The target was the sulfur carrier subunit of molybdopterin synthase from Acidobacteriota. Its site comprised a helical surface with neighbouring loops and strand residues, engaged by an antibody Fv.

Target sequence: MRVQVLFFGVLRDLVGRASETLELDEDATVADVLEHYQSRIPKIREMLPSLALSVNQHYSGPGAVLGNGDEVALLPPVSGGACR

Starting Fv: VH: DVQLQESGPSLVKPSQTLSLTCSVTGDSVTSVLWSWIRKFPGNRLEYMGYVDIDGDTYYNPSLKSRISITRDTSKNQYYLDLNSVTTEDTATYYCANFNLKYWGQGTLVTVSA VL: DIVLTQSPATLSVTPGNSVSLSCRASQSVSWLLHWYQQKSHESPRLLIKYADVRASGIPSRFRGRGRGTRFRLSINSVETEDFGMYFCQQPVTENLTFGGGTKLEIK

Co-folded model of the target and the binder:
Amino acid sequence: MRVQVLFFGVLRDLVGRASETLELDEDATVADVLEHYQSRIPKIREMLPSLALSVNQHYSGPGAVLGNGDEVALLPPVSGGACR
Amino acid sequence: DVQLQESGPSLVKPSQTLSLTCSVTGDSVTSVLWSWIRKFPGNRLEYMGYVDIDGDTYYNPSLKSRISITRDTSKNQYYLDLNSVTTEDTATYYCANFNLKYWGQGTLVTVSA
Amino acid sequence: DIVLTQSPATLSVTPGNSVSLSCRASQSVSWLLHWYQQKSHESPRLLIKYADVRASGIPSRFRGRGRGTRFRLSINSVETEDFGMYFCQQPVTENLTFGGGTKLEIK
């Protein structure tokens, strides 16, 4: 199956693109998407604790099962020096 | 189907360099990052470091400057060198992929006079 | 470094009974905790990734839970093939760390 992965904020800069299509095995989960990028871009590991994950614009966990044509967003926190 | 296999000597004398090879099949040493892990007597696991797709490395600070991880893309192999070994470096050494899903079979290296 | 503390160190169980293994982190790892099984003379085997996601081919009797600093691995109806070492592992820092392990042995 094929899914679209969307990259936002600093993750977009780190990956070098706003989106891409991944070919995944049937019954793949959001975790499989995360492992694809972790294996290629080690700096992503440090961002994982703060990432929000979404499937088709709904927040999700790494165990969410994906379907063909699903849209997976990797959403880092809004970063910067701003005091919160 | 990714397979990893460690090779190298099973016995190394103190103060020498421990050198191991990991042979990778089913994937390229340049497509993902690759790791070394060791297991001491008493079942303690220690992550040693990695080499990434650009050839850049990360090393566990406890190994200080004694460790080197390198690769040979033409042979699809990557290597561990651990300098100035002592008996405390006696362990089973594993190569593994980035997410520690695929592991080699492990090779026991004994450091003894 | 993030220290992972596993308890108990040894757990004796009669096959067919259920057990729970504990892993505590010295600081939050959020949902980023993995569990490995290692039997004698074998390489570590990934069981659970991201606290609660079973790896491919892992039986449903293995279940993970937790978030932050407290995590558990449950094994319902332990089978004889389940005896061995169990390790938790965090991938949050580049210096990846493992717990000290829990030995699951036959009572």
């Amino acid at each position: 199956m094929r899914v679209q992965v969307l990259f936002f904020g600093v993750l977009r800069d780190l990956v070098g693109r706003a989106s891409e299509t991944l070919e995944l095995d049937e019954d793949a989960t959001v975790a499989d998407v995360l492992e694809h990028y972790q294996s290629r871009i080690p700096k992503i590991r440090e961002m994982l604790p703060s990432l929000a994950l979404s499937v088709n614009q709904h927040y999700s966990g790494p165990g969410a099962v994906l379907g063909n044509g699903d849209e997976v967003a990797l959403l880092p926190p809004v970063s910067g020096g701003a005091c919160r | 189907d990714v397979q990893l296999q460690e090779s190298g000597p099973s016995l190394v004398k103190p103060s020498q360099t421990l050198s191991l090879t990991c042979s990778v099949t089913g994937d390229s040493v340049t497509s993902v990052l690759w790791s070394w892990i060791r297991k001491f007597p008493g079942n303690r696991l220690e992550y040693m470091g990695y080499v990434d797709i650009d050839g850049d490395t990360y090393y566990n600070p406890s190994l200080k400057s004694r460790i080197s991880i390198t690769r040979d893309t033409s042979k699809n192999q990557y290597y561990l060198d651990l300098n100035s070994v002592t008996t405390e470096d006696t362990a089973t050494y594993y190569c593994a992929n980035f997410n520690l899903k695929y592991w080699g079979q492990g090779t026991l290296v004994t450091v003894s006079a | 470094d993030i220290v992972l503390t596993q308890s108990p160190a040894t757990l004796s169980v009669t096959p067919g009974n259920s057990v729970s293994l504990s892993c505590r982190a010295s600081q939050s790892v959020s949902w980023l905790l993995h569990w490995y099984q290692q039997k004698s003379h074998e390489s570590p085997r990934l069981l659970i990734k991201y606290a609660d996601v079973r790896a491919s081919g892992i039986p449903s009797r293995f279940r993970g839970r937790g978030r932050g600093t407290r995590f558990r691995l449950s094994i319902n109806s332990v089978e004889t093939e389940d005896f061995g070492m169990y390790f938790c592992q965090q991938p949050v820092t580049e210096n990846l760390t493992f717990g000290g392990g829990t030995k699951l042995e036959i009572k």

All structures and binding outcomes were computational predictions from a model's assessment of the interface, not measurements. Numbering is sequential along each chain; antibody residues carry VH or VL, and unprefixed residues are the target's.

Initially, VH met S39, R40, P42 and R45, while VL covered E35, Q38 and a largely nonpolar surface including L48, P49 and P62. Each candidate was made from and compared with the incumbent, the best design so far.

## Candidate 1

Mutating F to L at VH position 98 and Y to W at VL position 50 was predicted to weaken binding. VH F98 had contacted S39 and R45, while VL Y50 lay against A31, E35 and P62 and hydrogen-bonded to Q38. No reliable pose emerged to explain the loss.

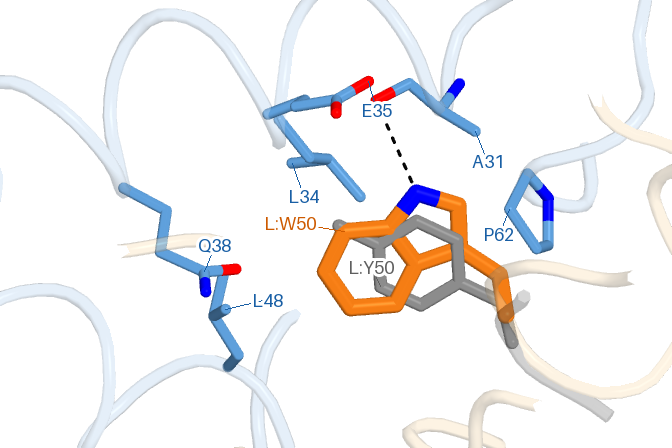
Y to W at VL position 50 (old side chain gray, new orange), with target A31, E35, Q38 and P62 in blue. Only one of the repeated predictions is pictured each time, with dashes for its possible hydrogen bonds; the text counts only contacts that most of the models share.

## Candidate 2

F to K at VH position 98, with Y to D at VL position 50, was predicted to be severely damaging. Charges replaced two interface rings, plausibly sacrificing their packing, but the complex could not be modelled confidently.

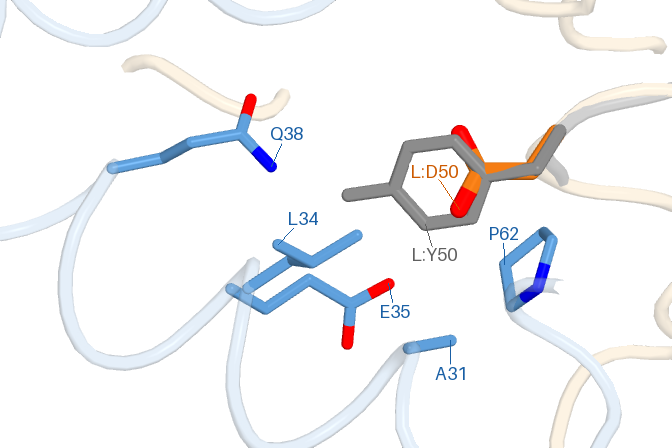
Y to D at VL position 50, overlaid on the earlier pose, near E35, Q38 and P62.

## Candidate 3

In VL, S to R at position 30 and L to T at position 96 were predicted to strengthen binding. VL R30, in CDR-L1, retained serine's contact with P49 and added hydrogen bonds to the backbone of L48, P49 and L51. Arginine's reach and multiple donors suit backbone carbonyls, probably explaining the gain, although neither mutation was tested alone. VL T96 lost leucine's marginal contact with R45. Both mutations entered the incumbent.

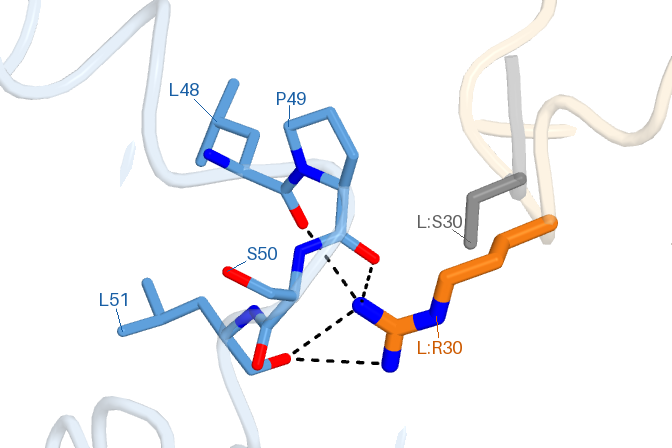
S to R at VL position 30, beside L48, P49 and L51.

## Candidate 4

Much weaker binding was predicted for L to I at VL position 32 with Y to R at VL position 50. The mutations altered both the leucine resting on L48 and P49 and the tyrosine spanning A31 and P62. An uncertain pose left their separate effects unresolved.

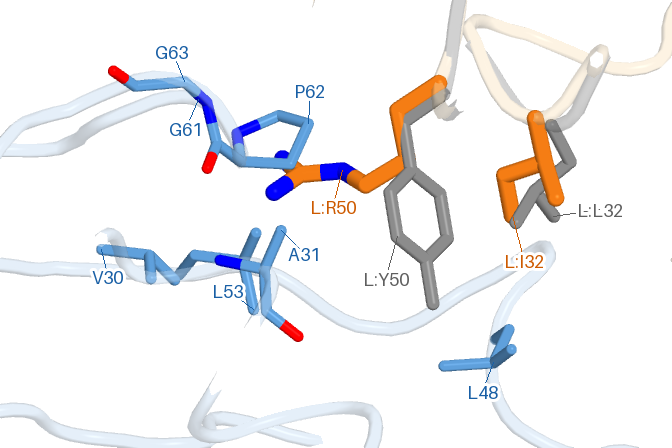
L to I at VL position 32 and Y to R at VL position 50, overlaid on the earlier pose, near A31, L48 and P62.

## Candidate 5

In VH, L to I at position 33 and Y to D at position 50 were predicted to be tolerated, with little net change. Glancing contacts became closer ones: VH I33 packed against P42 and R45, and VH D50 formed a salt bridge with R45. The cost of desolvating the charges may have offset these gains. The incumbent stayed.

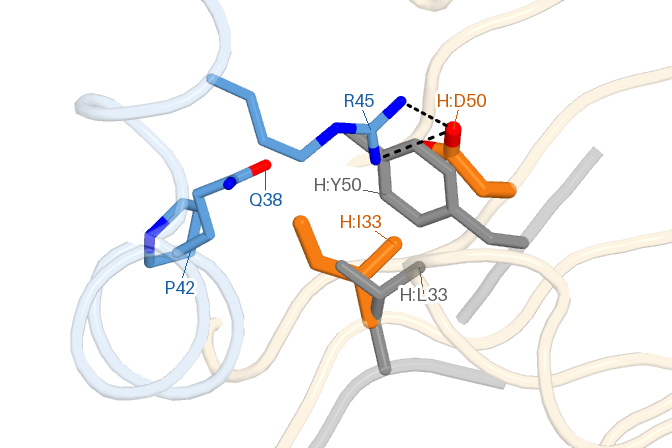
L to I at VH position 33 and Y to D at VH position 50, near P42 and R45.

## Candidate 6

L to A at VH position 33 was predicted to be highly advantageous. Where leucine had only grazed P42 and R45, this CDR-H1 residue now formed a hydrogen bond from its backbone to that of S39. VH V32 also gained packing against R40, as did VH Y50 and VH D52 against P42. Removing bulk apparently let the loops settle closer, and this candidate became the incumbent.

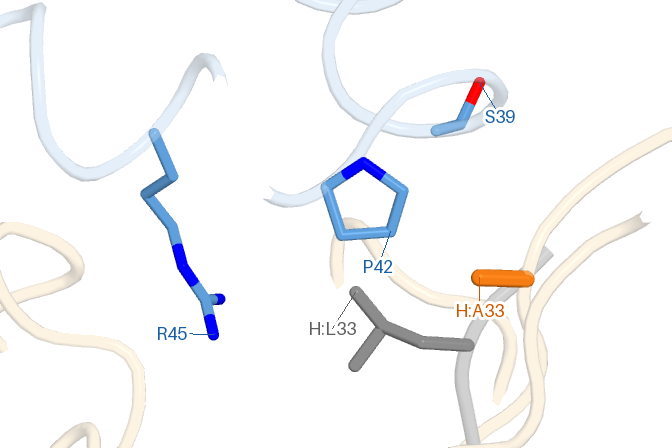
L to A at VH position 33, with S39, P42 and R45.

## Candidate 7

V to T at VH position 32, alongside A to S at VH position 33, was predicted to weaken binding. The serine added a hydrogen bond to the S39 backbone, but threonine largely surrendered valine's packing on S39 and R40, and VL Y50 lost a hydrogen bond to E35. Extra polarity seemingly could not repay those losses.

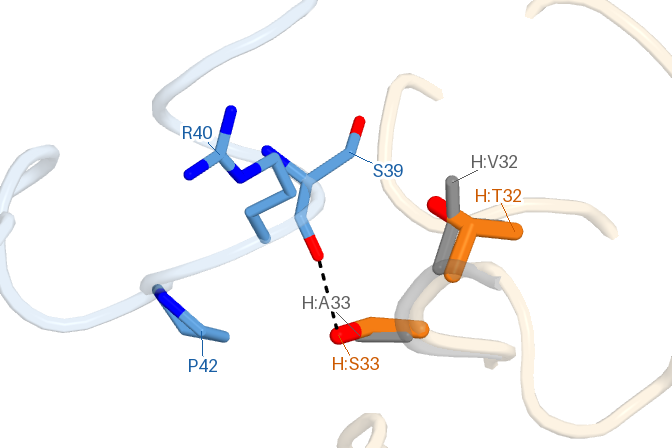
V to T at VH position 32 and A to S at VH position 33, near S39 and R40.

## Candidate 8

F to Y at VH position 98 was predicted to be damaging. The CDR-H3 ring still contacted Q38, S39, P42 and R45, and gained a hydrogen bond to R45. However, VL Y50 lost its bond to E35, suggesting that accommodating the hydroxyl disturbed the wider interface.

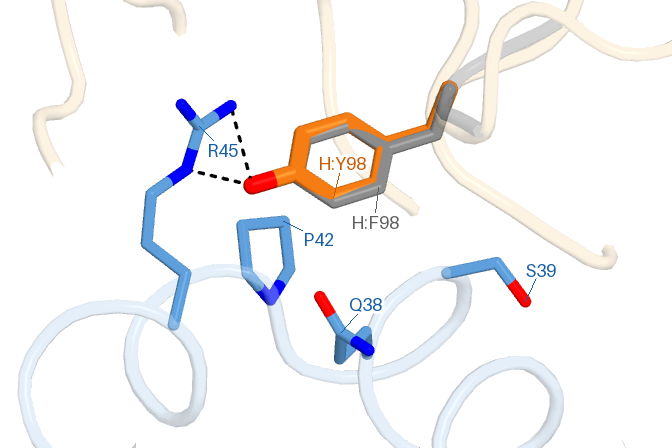
F to Y at VH position 98, among Q38, S39, P42 and R45.

## Candidate 9

Together, D to K at VH position 52 and K to N at VL position 49 were predicted to weaken binding greatly. VH D52 had touched P42, and the framework residue VL K49 had formed salt bridges with D32 and E35. Neutral asparagine cannot supply that charge pairing, a possible cause, though no dependable pose was obtained.

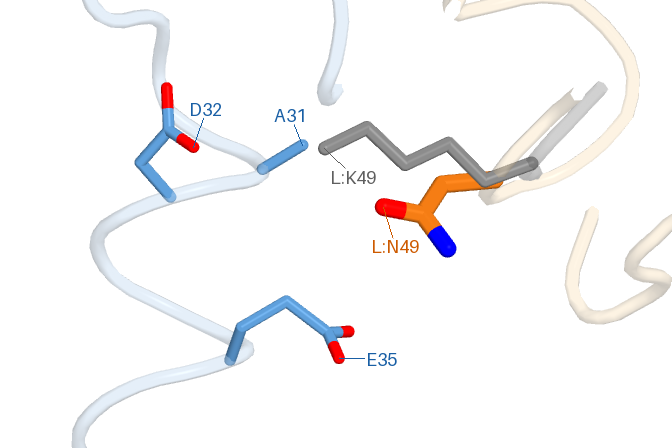
K to N at VL position 49, near D32 and E35.

## Candidate 10

On its own, L to F at VL position 32 was predicted to be severely damaging. Phenylalanine kept the L48 contact but lost P49, and the bond from VL Y50 to E35 disappeared. The larger, rigid ring probably fitted poorly where leucine had bridged two nonpolar residues.

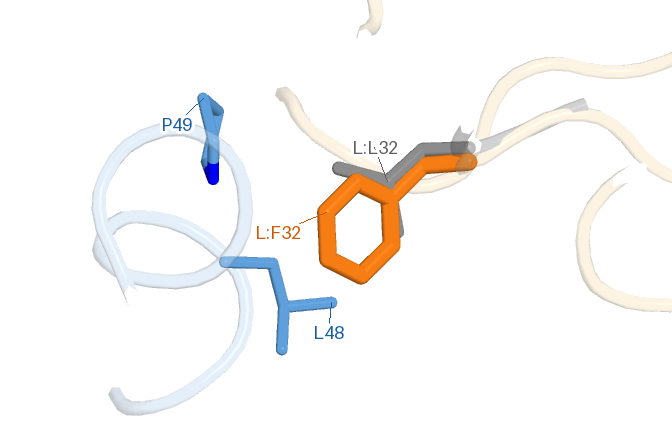
L to F at VL position 32, beside L48 and P49.

## Candidate 11

D to Y at VH position 52 and V to R at VL position 92 were predicted to weaken binding sharply. Their respective contacts with P42 and P49 survived, but VH V32 left R40, and S39 lost both its backbone bond to VH A33 and its packing with VH F98. Added bulk may have displaced VH.

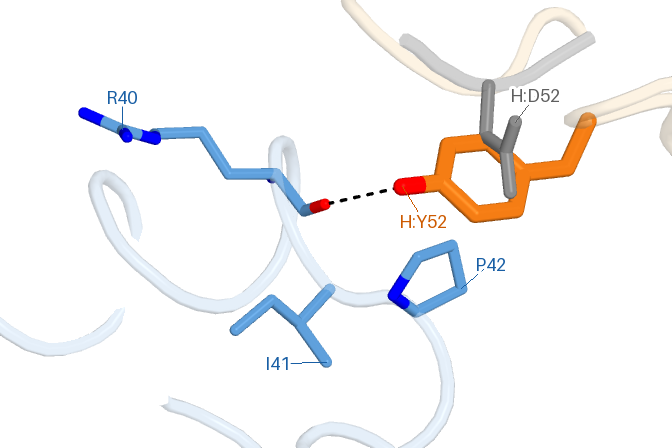
D to Y at VH position 52, near R40, I41 and P42.

## Candidate 12

Stronger binding was predicted for P to I at VL position 91 with V to A at VL position 92. In CDR-L3, isoleucine packed against R45, which proline had scarcely reached, while alanine relinquished most contact with P49. VL Y50 also reached L34. Better nonpolar contact along the R45 side chain may have contributed, but the mutations were not separated. Both were carried forward.

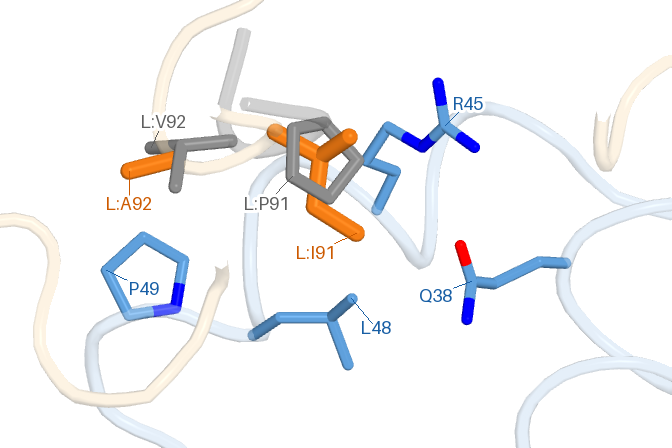
P to I at VL position 91 and V to A at VL position 92, near R45 and P49.

## Candidate 13

V to I at VH position 32 was predicted to be tolerated, leaving binding essentially unchanged. Both branched, nonpolar side chains rested on S39 and R40, so the extra carbon apparently offered little. The incumbent kept valine.

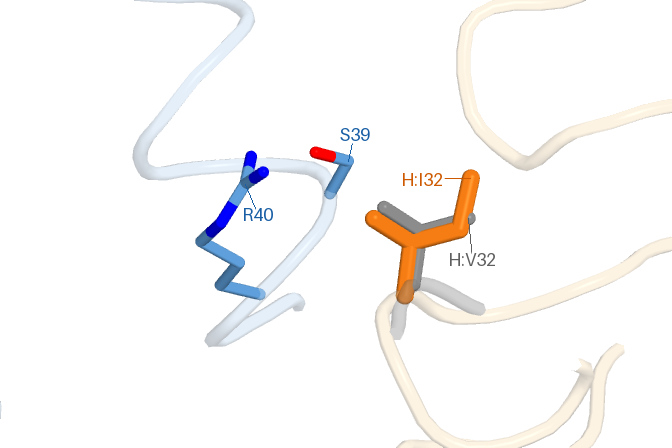
V to I at VH position 32, beside S39 and R40.

## Candidate 14

Y to N at VL position 50 was predicted to weaken binding. The CDR-L2 tyrosine had covered A31, L34, E35 and P62 while hydrogen-bonding to E35 and Q38. Asparagine retained only P62, presumably lacking the reach and surface to do both jobs.

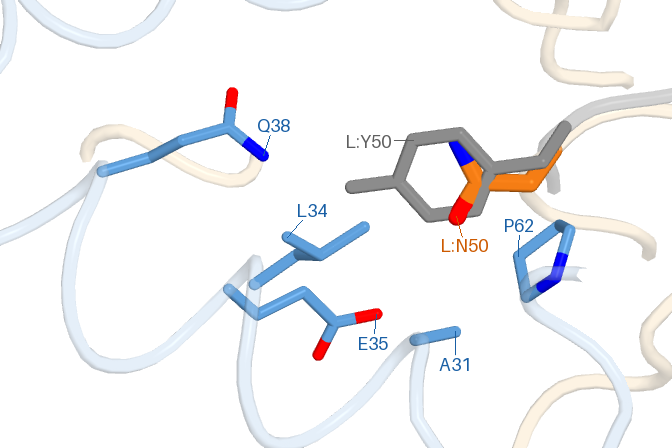
Y to N at VL position 50, with A31, L34, E35, Q38 and P62.

## Candidate 15

Combining N to Y at VH position 99 with I to E at VL position 91 was predicted to be very damaging. VL E91 gained a salt bridge with R45 and a hydrogen bond to Q38. However, VH Y99 lost asparagine's bond to the E35 backbone, and VL Y50 lost its E35 bond and L34 packing. These losses, perhaps with a penalty for burying glutamate, appeared to dominate.

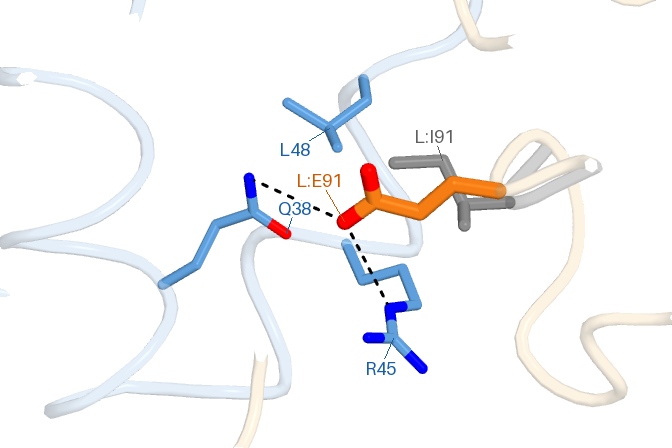
I to E at VL position 91, near Q38, R45 and L48.

## Candidate 16

Y to M at VH position 50 and V to N at VL position 53 were predicted to weaken binding substantially. Methionine lost tyrosine's contact with P42, while asparagine kept G63 but lost P62. VH F98 also withdrew from P42 and R45, and VH V32 from R40. Reduced packing around both prolines probably contributed.

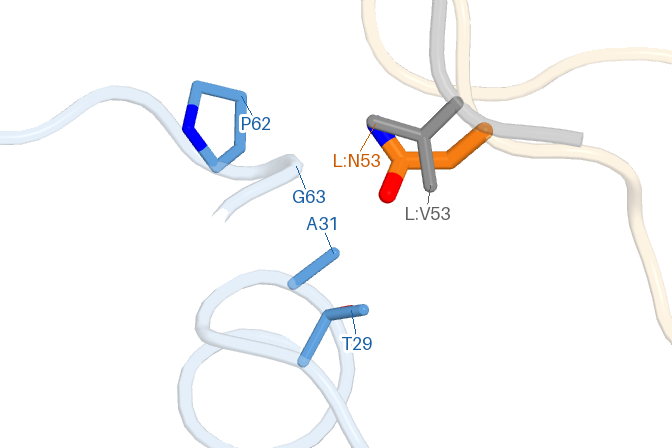
V to N at VL position 53, near P62 and G63.

## The resulting design

Candidate 12 was best overall, with far stronger predicted binding than the start. It carried VH A33, VL R30, VL I91, VL A92 and VL T96.

Final Fv: VH: DVQLQESGPSLVKPSQTLSLTCSVTGDSVTSVAWSWIRKFPGNRLEYMGYVDIDGDTYYNPSLKSRISITRDTSKNQYYLDLNSVTTEDTATYYCANFNLKYWGQGTLVTVSA VL: DIVLTQSPATLSVTPGNSVSLSCRASQSVRWLLHWYQQKSHESPRLLIKYADVRASGIPSRFRGRGRGTRFRLSINSVETEDFGMYFCQQIATENTTFGGGTKLEIK

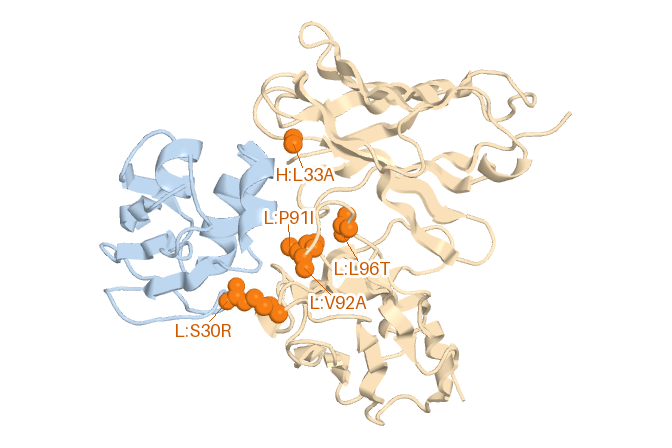
The final complex, with the target pale blue, the Fv pale orange and mutated side chains as orange spheres.

In VH, the predictions favored a small alanine at position 33, allowing backbone pairing with S39, beside valine or isoleucine at 32. Phenylalanine at 98 and tyrosine at 50 covered P42, and asparagine at 99 bonded to the E35 backbone.

In VL, they favored arginine at 30 for the backbone around P49, leucine at 32 for L48 and P49, and lysine at 49 for D32 and E35. Tyrosine at 50 combined broad packing with hydrogen bonds, while tryptophan at 31 and valine at 53 covered P62, and isoleucine at 91 met R45.

The predictions disfavored replacing VL Y50 or VH F98, placing an aromatic ring at VL position 32 and, in paired mutations, enlarging VH D52. New polar contacts were poor bargains when established packing or hydrogen bonds to E35 were lost.